# Designing a minibinder against MraZ

The target is the transcriptional regulator MraZ, from Bacillota.

Target sequence: MALLLGQYVHNMDPKNRLFIPSSLRDELGQKFVLCTPPNGEKCLFGYAVADWQELAEKVNGQPTGRDLTLRQRFTYLNVDTVTHDSQGRITIKNSFCEYAGLEREVFILGAGRRMEIWDLAAWNRMLEAAKANNEFPAYDFPF

Starting binder: SIMTLEEMLEFLNYQSAFLVTMIRNGDEDSPNFKALLKSFRSNFAKFERHAEREARERREGRGQ

This is the structural model for those sequences.
């Protein structure tokens, strides 16, 4: 299971390639999963294949029904498998770049079991919005 | 539920992402930065105590 930590800023090149820091590459592996967040955030999530499989199993293990089937289709339709090249870069497909608004400066966050890829300006806007609501992480552990 | 050391570290890492962003933006004097830093310090202390407790329990269990 991956443990993804740290914060990084890198630029996308004109061919939609993004350098992934070696510490994150080591935990994610040569091939890993990119997807759009199910909660609708305008960023990308990255998972090691094993962690993605565990997440998919949790979705499939919920009570059966039409709603579960639609969630499964949504989950699989919004994913891509990426491989980093010899220089440690991945190519992010155009639809994901458009979804997350990736232009040039990219904020990369290790968030435990996932990596998050944000347009840097969008990350800054999210932080400013978090200051105005209950999502700013200035709270203590509940013990 | 008891948070694991790994879960505590994941949250501390998330807090640090906000701290780094605010430093880059020059917001170190803001009330939000000060509150976040105070929270980070408190959570780190809880993390340290939890880690020390687990290490001690591991040693005592090994000594049985």
């Amino acid at each position: 299971m991956a443990l993804l930590l740290g914060q990084y800023v890198h630029n996308m090149d004109p061919k939609n390639r993004l350098f992934i820091p070696s510490s994150l590459r080591d935990e994610l592996g040569q091939k890993f999963v990119l997807c759009t967040p199910p909660n609708g955030e305008k960023c990308l999530f990255g998972y090691a294949v094993a962690d993605w499989q565990e997440l998919a199993e949790k979705v499939n293990g919920q009570p059966t029904g039409r709603d579960l089937t639609l969630r499964q289709r949504f989950t699989y339709l919004n994913v891509d498998t990426v491989t980093h090249d010899s220089q440690g870069r991945i190519t992010i497909k155009n639809s994901f770049c458009e979804y997350a608004g990736l232009e040039r400066e990219v904020f990369i966050l290790g968030a435990g079991r996932r990596m998050e890829i944000w347009d840097l300006a969008a990350w800054n806007r999210m932080l400013e919005a978090a200051k105005a609501n209950n999502e700013f992480p200035a709270y203590d552990f509940p013990f | 539920s008891i948070m694991t050391l790994e879960e505590m570290l994941e949250f501390l890492n998330y807090q640090s992402a906000f701290l780094v962003t605010m430093i880059r933006n020059g917001d170190e004097d803001s009330p939000n930065f000060k509150a976040l830093l105070k929270s980070f310090r408190s959570n780190f202390a809880k993390f340290e105590r939890h880690a020390e407790r687990e290490a001690r329990e591991r040693r005592e269990g090994r000594g049985q």

All structures and outcomes here are computed rather than measured, with each effect judged by comparing how well the predicted interfaces score.

Round 1. With Arg24Lys and Ala35Lys together, the binder ranks far lower than the starting design. Arg24, in the first helix, rests against target Val9, while Ala35, in the second, only grazes target Ala138. The variant cannot be placed reliably on the target, so there are no new contacts to compare, and neither swap can be singled out. The starting sequence remains the working design.

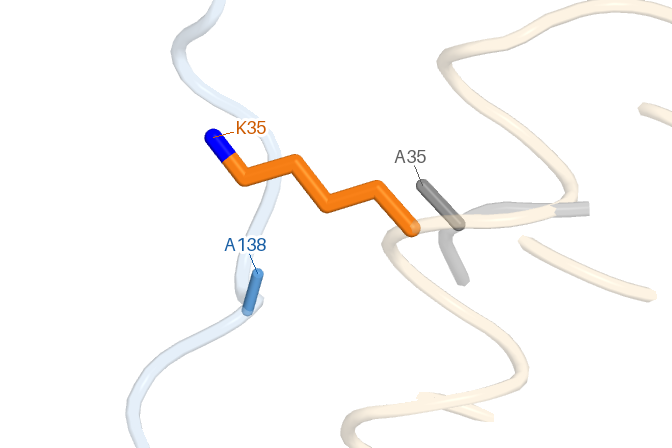
Ala35Lys near target Ala138, with the old side chain in gray, the new one in orange and target residues in blue. Dashes in these pictures mark polar contacts in a single prediction; the description keeps to bonds found in a majority of the models.

Round 2. Ser16Leu, in the first helix, scores above the working design. Serine hydrogen-bonds to target Gln7, whereas leucine only brushes it. The binder also loses Glu6's salt bridge to target Arg113 and Ser42's hydrogen bond to target Asp140. These contacts don't explain the gain, though leucine's stronger preference for helices may contribute. Leu16 joins the working design.

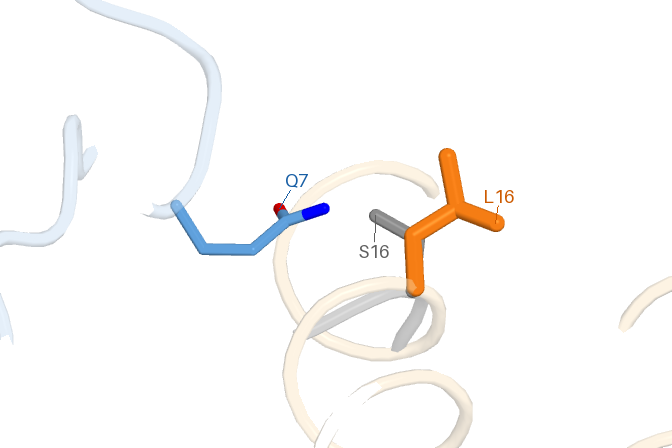
Ser16Leu beside target Gln7.

Round 3. On swapping Asn32Leu in the second helix, the modelled interface deteriorates sharply. Both side chains lie against target Lys131 and Phe136, which would seem reasonable company for leucine. Binder Ala17 even gains contact with target Trp123, and Ser39 hydrogen-bonds to the backbone of target Ala138. Nothing here accounts for the drop, and Asn32 stays.

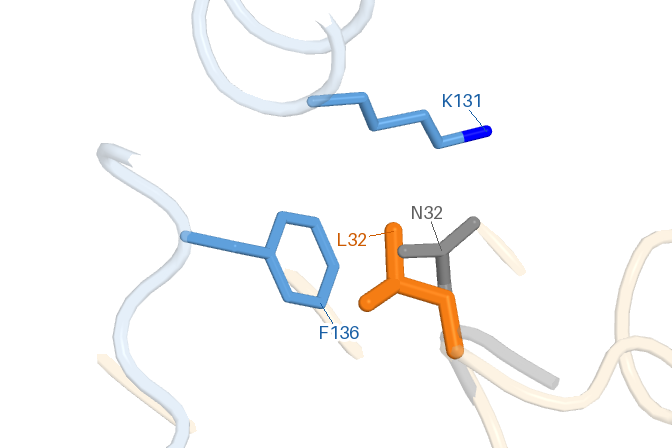
Asn32Leu with target Lys131 and Phe136.

Round 4. Leu36Tyr is far inferior by the score. From the second helix, Leu36 nestles against the target loop residues Phe136, Pro137 and Ala138. With tyrosine, the prediction finds no dependable binding arrangement. The site plausibly suits the size and shape of leucine better than a long, rigid ring with a polar tip, so leucine is kept.

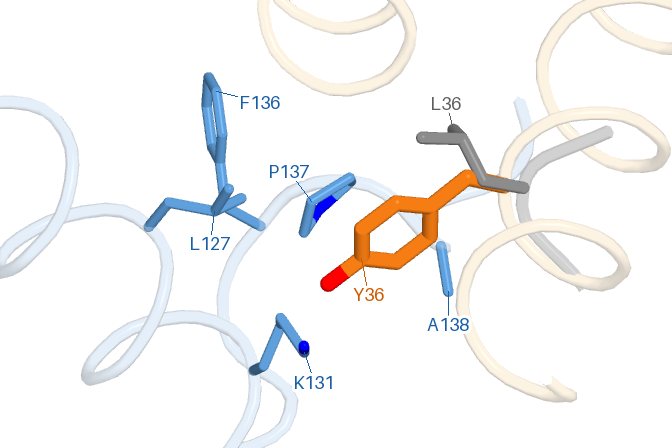
Leu36Tyr among target Leu127, Lys131, Phe136, Pro137 and Ala138.

Round 5. The pair Phe11His and Leu36Pro ranks far lower. Phe11, in the first helix, packs against target Pro137 and Phe141. Histidine keeps Phe141 and adds packing and a backbone hydrogen bond with target Tyr139, but gives up Pro137. Pro36 retains only target Phe136, and binder Ser39 loses its hydrogen bonds to target Tyr139 and Asp140. Proline may distort the second helix, although the more polar ring at position 11 could also be costly. Both are discarded.

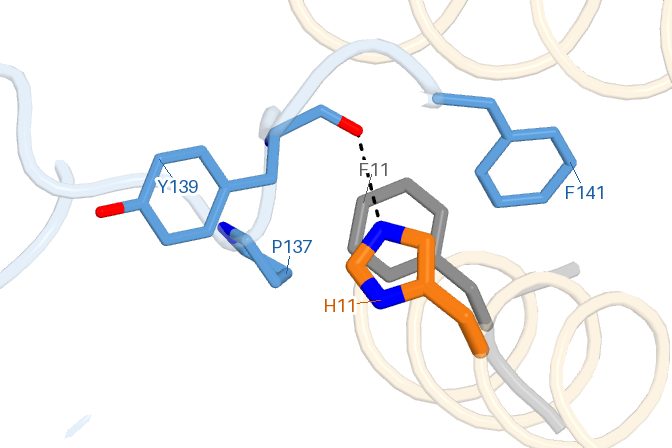
Phe11His with target Pro137, Tyr139 and Phe141.

Round 6. Combining Glu6Asp, Leu36Met and Ser39Lys scores well below the working design. Asp6, in the first helix, trades a glancing contact with target Leu3 for a salt bridge to target Arg113. Met36 leaves target Pro137 and Ala138 for Ala130, Lys131 and Asn134, keeping Phe136. Lys39 pairs with target Glu135, abandoning serine's hydrogen bonds to the target's Tyr139 backbone and Asp140. The target's tail seems to sit differently against the second helix, which may outweigh the new charge pairs. None of these swaps is kept.

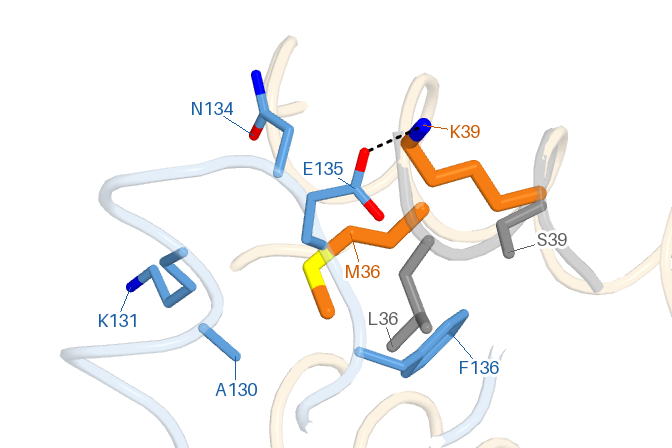
Ser39Lys and Leu36Met with target Ala130, Lys131, Asn134, Glu135 and Phe136, the old binder laid onto the new pose.

Round 7. Asn13Gly ranks lower. In the first helix, Asn13 contacts target Leu5 and hydrogen-bonds to the backbone of target Gly6 and Gly110. Glycine merely skims target Gln7 and Gly110. Salt bridges appear from binder Glu6 to target Arg113 and from Glu10 to target Arg114, but do not rescue the design. Having no side chain probably leaves a gap and loosens the helix. The swap is dropped.

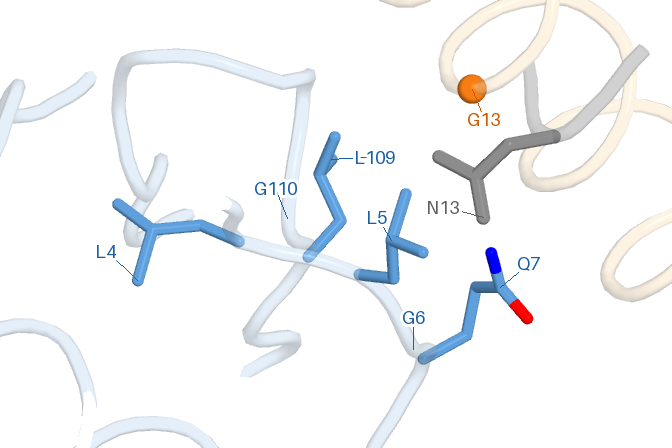
Asn13Gly near target Leu4, Leu5, Gly6, Gln7, Leu109 and Gly110.

Round 8. Val20Tyr scores about level with the working design. Valine, in the first helix, touches target Gln7, and the larger ring extends across Val9 and Phe107 on the target's strands as well. Binder Ala17 and Arg24 gain packing, while Asp27 loses its salt bridge to target Lys131. There is evidently room for a ring, but the extra coverage brings no net benefit, and Val20 remains.

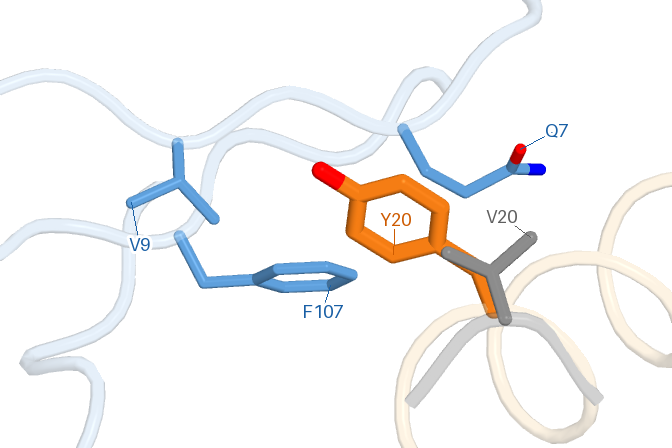
Val20Tyr against target Gln7, Val9 and Phe107.

Round 9. After Asp27Glu, in the loop between the binder's helices, the modelled interface is essentially unchanged. Either acid forms a salt bridge with target Lys131 while sitting close to the like charge of target Glu128. Lengthening the side chain seems to preserve both attraction and repulsion. The working design keeps Asp27.

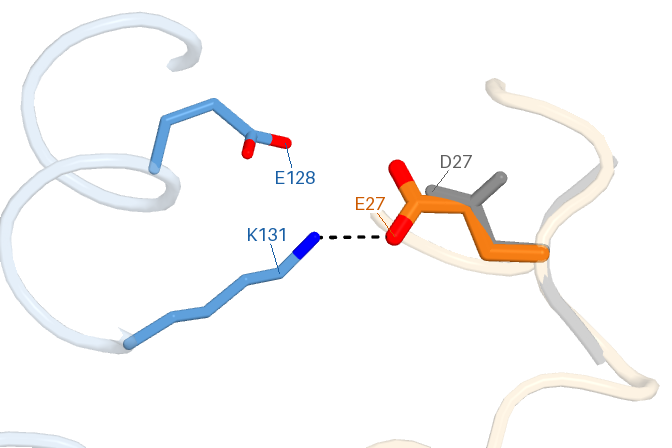
Asp27Glu near target Glu128 and Lys131.

Round 10. Applied together, Val20Tyr and Asp27Glu leave the ranking about where it is. Tyr20 again spreads over target Gln7, Val9 and Phe107, and Glu27 holds the salt bridge to target Lys131, still near Glu128. Binder Asn32 loses contact with that lysine. These individually neutral swaps show no sign of helping each other, and the pair is set aside.

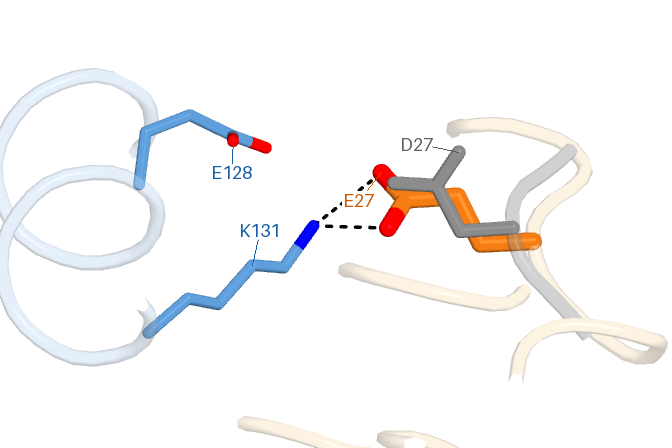
Asp27Glu, in the double variant, with target Glu128 and Lys131.

Round 11. Met3Phe, Glu6Pro and Ala35Gly make a design that is much inferior by the score. Phe3, in the binder's opening loop, keeps methionine's contacts with target Phe141 and Phe143 and adds Pro142. Pro6 loses the faint touch on target Leu3, and Gly35 grazes target Ala138 as alanine does. Such small contact changes explain little. Proline and glycine can both destabilize helices, which is a possible cause but is not isolated here. All are discarded.

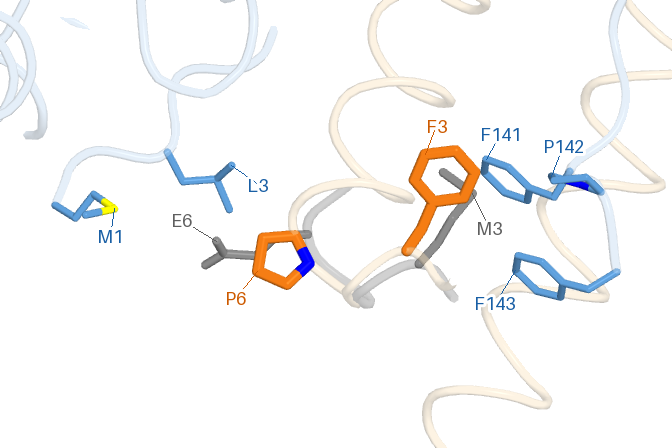
Met3Phe and Glu6Pro near target Met1, Leu3, Phe141, Pro142 and Phe143.

Round 12. The modelled interface deteriorates badly with Glu10Arg and Phe11Met, and no trustworthy pose emerges. In the working design, these first-helix neighbors contact target Gly112 (from Glu10) and target Pro137 and Phe141 (from Phe11). Arginine would bring positive charge near target Arg113 and Arg114, while methionine removes a flat ring from a hydrophobic patch. Either could be responsible, and neither is kept.

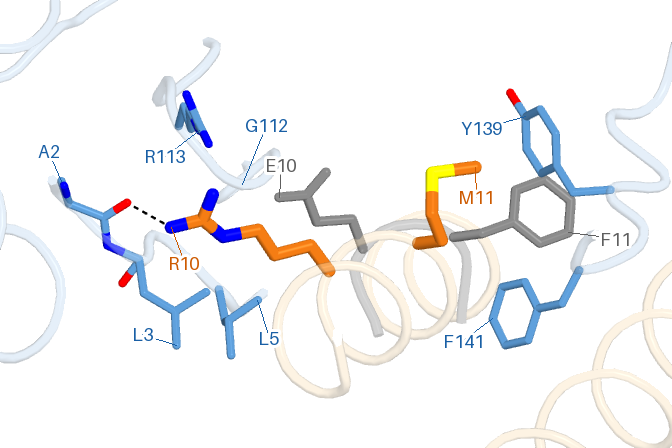
Glu10Arg and Phe11Met near target Ala2, Leu3, Leu5, Gly112, Arg113, Tyr139 and Phe141.

Round 13. Met3Ile, Phe11Asp and Met22Ile together score far below the working design, and the placement of the binder becomes uncertain. All the original residues make nonpolar contacts, Met3 with target Phe141 and Phe143, Phe11 with target Pro137 and Phe141, and Met22 with target Leu127 and Phe136. Putting a charge into this greasy surface makes Asp11 the likeliest culprit, though the branched isoleucines may also fit poorly. The working design stands.

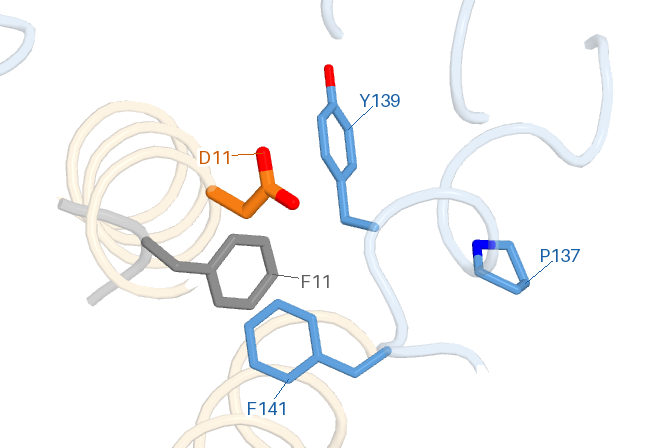
Phe11Asp by target Pro137, Tyr139 and Phe141.

Round 14. A design carrying Met8Leu and Met22Phe, both in the first helix, ranks lower. Leu8 keeps target Phe141 and Phe143, and Phe22 adds target Lys131 to Leu127 and Phe136. Binder His50 gains target Phe143, but Ser39 and Asn43 lose contacts with target Asp140, and Lys46 stops packing on target Phe141. One or both swaps may be nudging the target's tail out of position. The methionines stay.

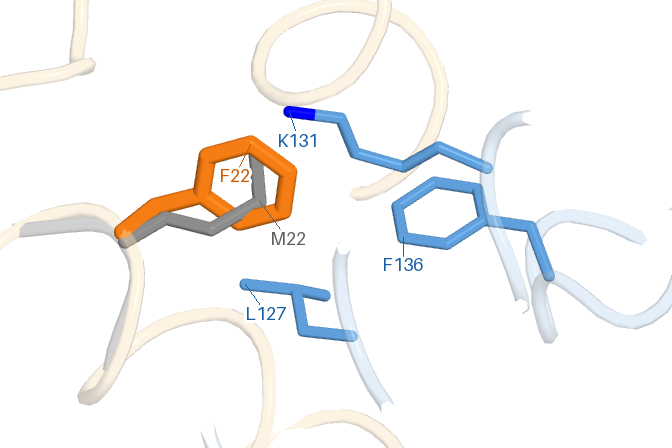
Met22Phe with target Leu127, Lys131 and Phe136.

Round 15. With Glu6Asp and Asn13Ala, the modelled interface improves. Asp6, in place of a glutamate that hardly reaches target Leu3, packs against target Arg113 and forms a salt bridge with it. Ala13 gives up asparagine's backbone hydrogen bonds and settles against target Ala111. Binder Glu10 pairs with target Arg114, Leu9 meets target Gly112, and Ala17 meets target Phe107. Similar salt bridges appear in round 7, so they alone do not ensure a gain. Alanine may allow a close approach while supporting the helix better than glycine, but the credit cannot be divided. Both swaps enter the working design.

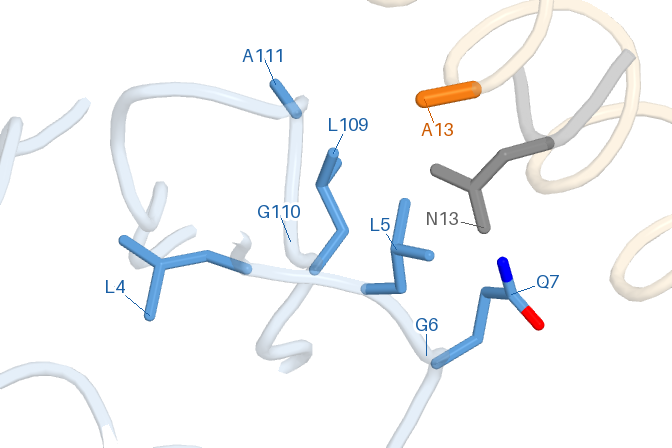
Asn13Ala with target Leu4, Leu5, Gly6, Gln7, Leu109, Gly110 and Ala111.

Round 16. The combination of Val20Tyr, Asp29Asn and Asn32Leu is superior by the score. Tyr20 adds target Phe107 to valine's contact with Gln7. Leu32 touches target Lys131 and Phe136, where asparagine now reaches only Phe136. Position 29, in the binder's loop, has no consistent target contact either way. Earlier, Val20Tyr alone is neutral and Asn32Leu alone is very costly, so the gain presumably depends on the new background, the combination or the removal of Asp29's charge. All are carried forward.

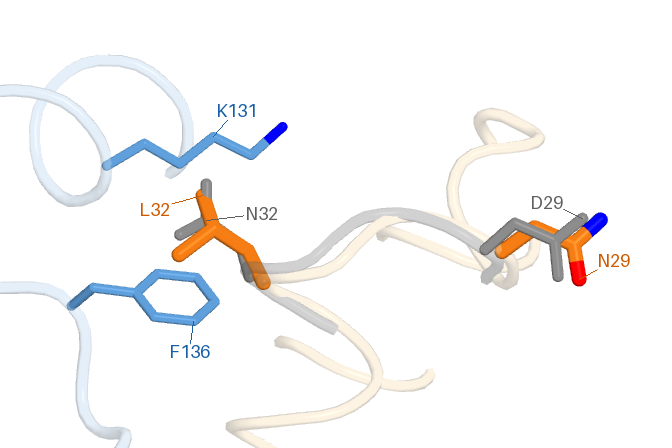
Asn32Leu and Asp29Asn, shown with target Lys131 and Phe136.

Round 17. Ala13Leu with Leu32Phe scores below the working design. Leu13 keeps target Ala111 and adds Leu5, while Phe32 keeps target Lys131 but trades Phe136 for Ala130 and Pro137. Binder Asp6, Leu9 and Phe11 lose packing against target Arg113, Gly112 and Pro137, respectively. The added bulk may push the first helix away, though either swap could be at fault. Neither is retained.

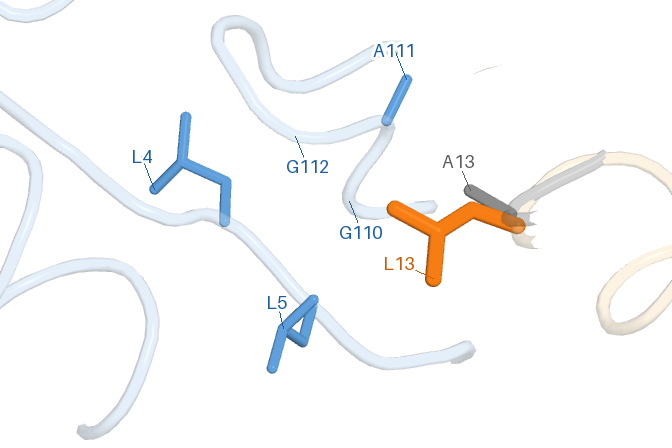
Ala13Leu near target Leu4, Leu5, Gly110, Ala111 and Gly112.

Round 18. Asp27Glu, now on the updated background, ranks about the same. As before, both acids pair with target Lys131 and lie near target Glu128, so the extra length appears to matter little. Asp27 stays.

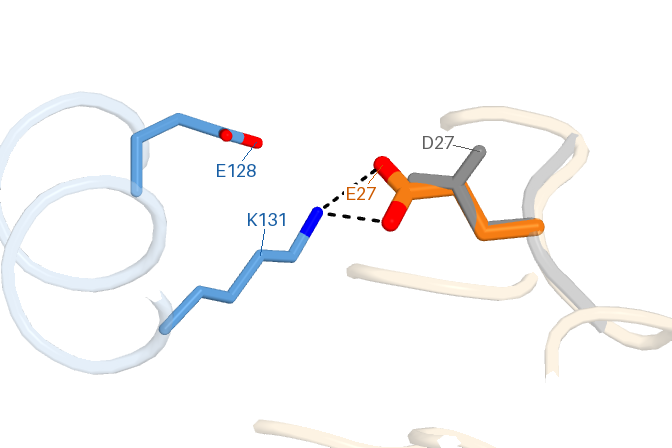
Asp27Glu alongside target Glu128 and Lys131.

The overall best is the working design from round 16, carrying Glu6Asp, Asn13Ala, Ser16Leu, Val20Tyr, Asp29Asn and Asn32Leu. It ranks far higher than the start, and its interface is predicted with confidence.

Final binder: SIMTLDEMLEFLAYQLAFLYTMIRNGDENSPLFKALLKSFRSNFAKFERHAEREARERREGRGQ

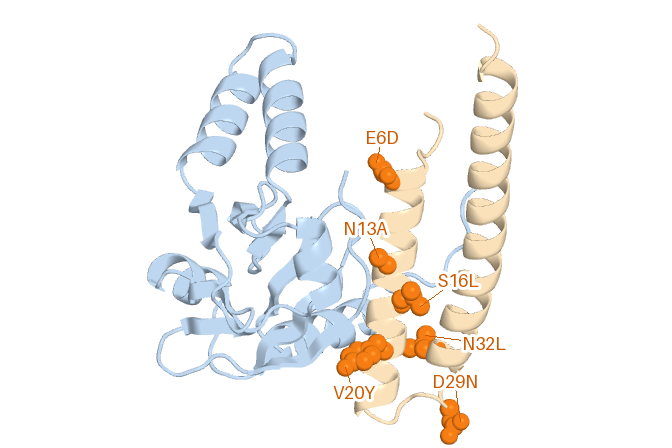
The final complex, with the target in pale blue, the binder in pale orange and the side chains that differ from the start as orange spheres.

The predictions favor a binder that covers the target's hydrophobic helix face and tail. Binder Phe18, never varied here, lies across target Trp123, Met126, Leu127, Ala130, Phe136 and Pro137, with Thr21 and Met22 alongside. Leu36 and Phe11 hold the tail around target Pro137, and Met3 and Met8 cover target Phe141 and Phe143. Every design that replaces Leu36 or Phe11 ranks far lower, though only Leu36Tyr is tested alone. Binder Gln15, Ser39, Asn43 and Lys46 add hydrogen bonds to the tail's backbone.

At the target's loop from Ala111 to Arg114, the favored arrangement is a small alanine at binder position 13, with acids at 6 and 10 facing the arginines. Leucine is preferred to serine at 16, and either acid serves at 27. Tyr20, Asn29 and Leu32 are supported only as a group on this background.

The predictions argue against extra bulk at binder position 36 and glycine at 13. Less firmly, since the swaps come in combinations, they disfavor proline or glycine elsewhere in the helices, losing the phenyl ring at 11, positive charge at 10, and long side chains at 13 or 39.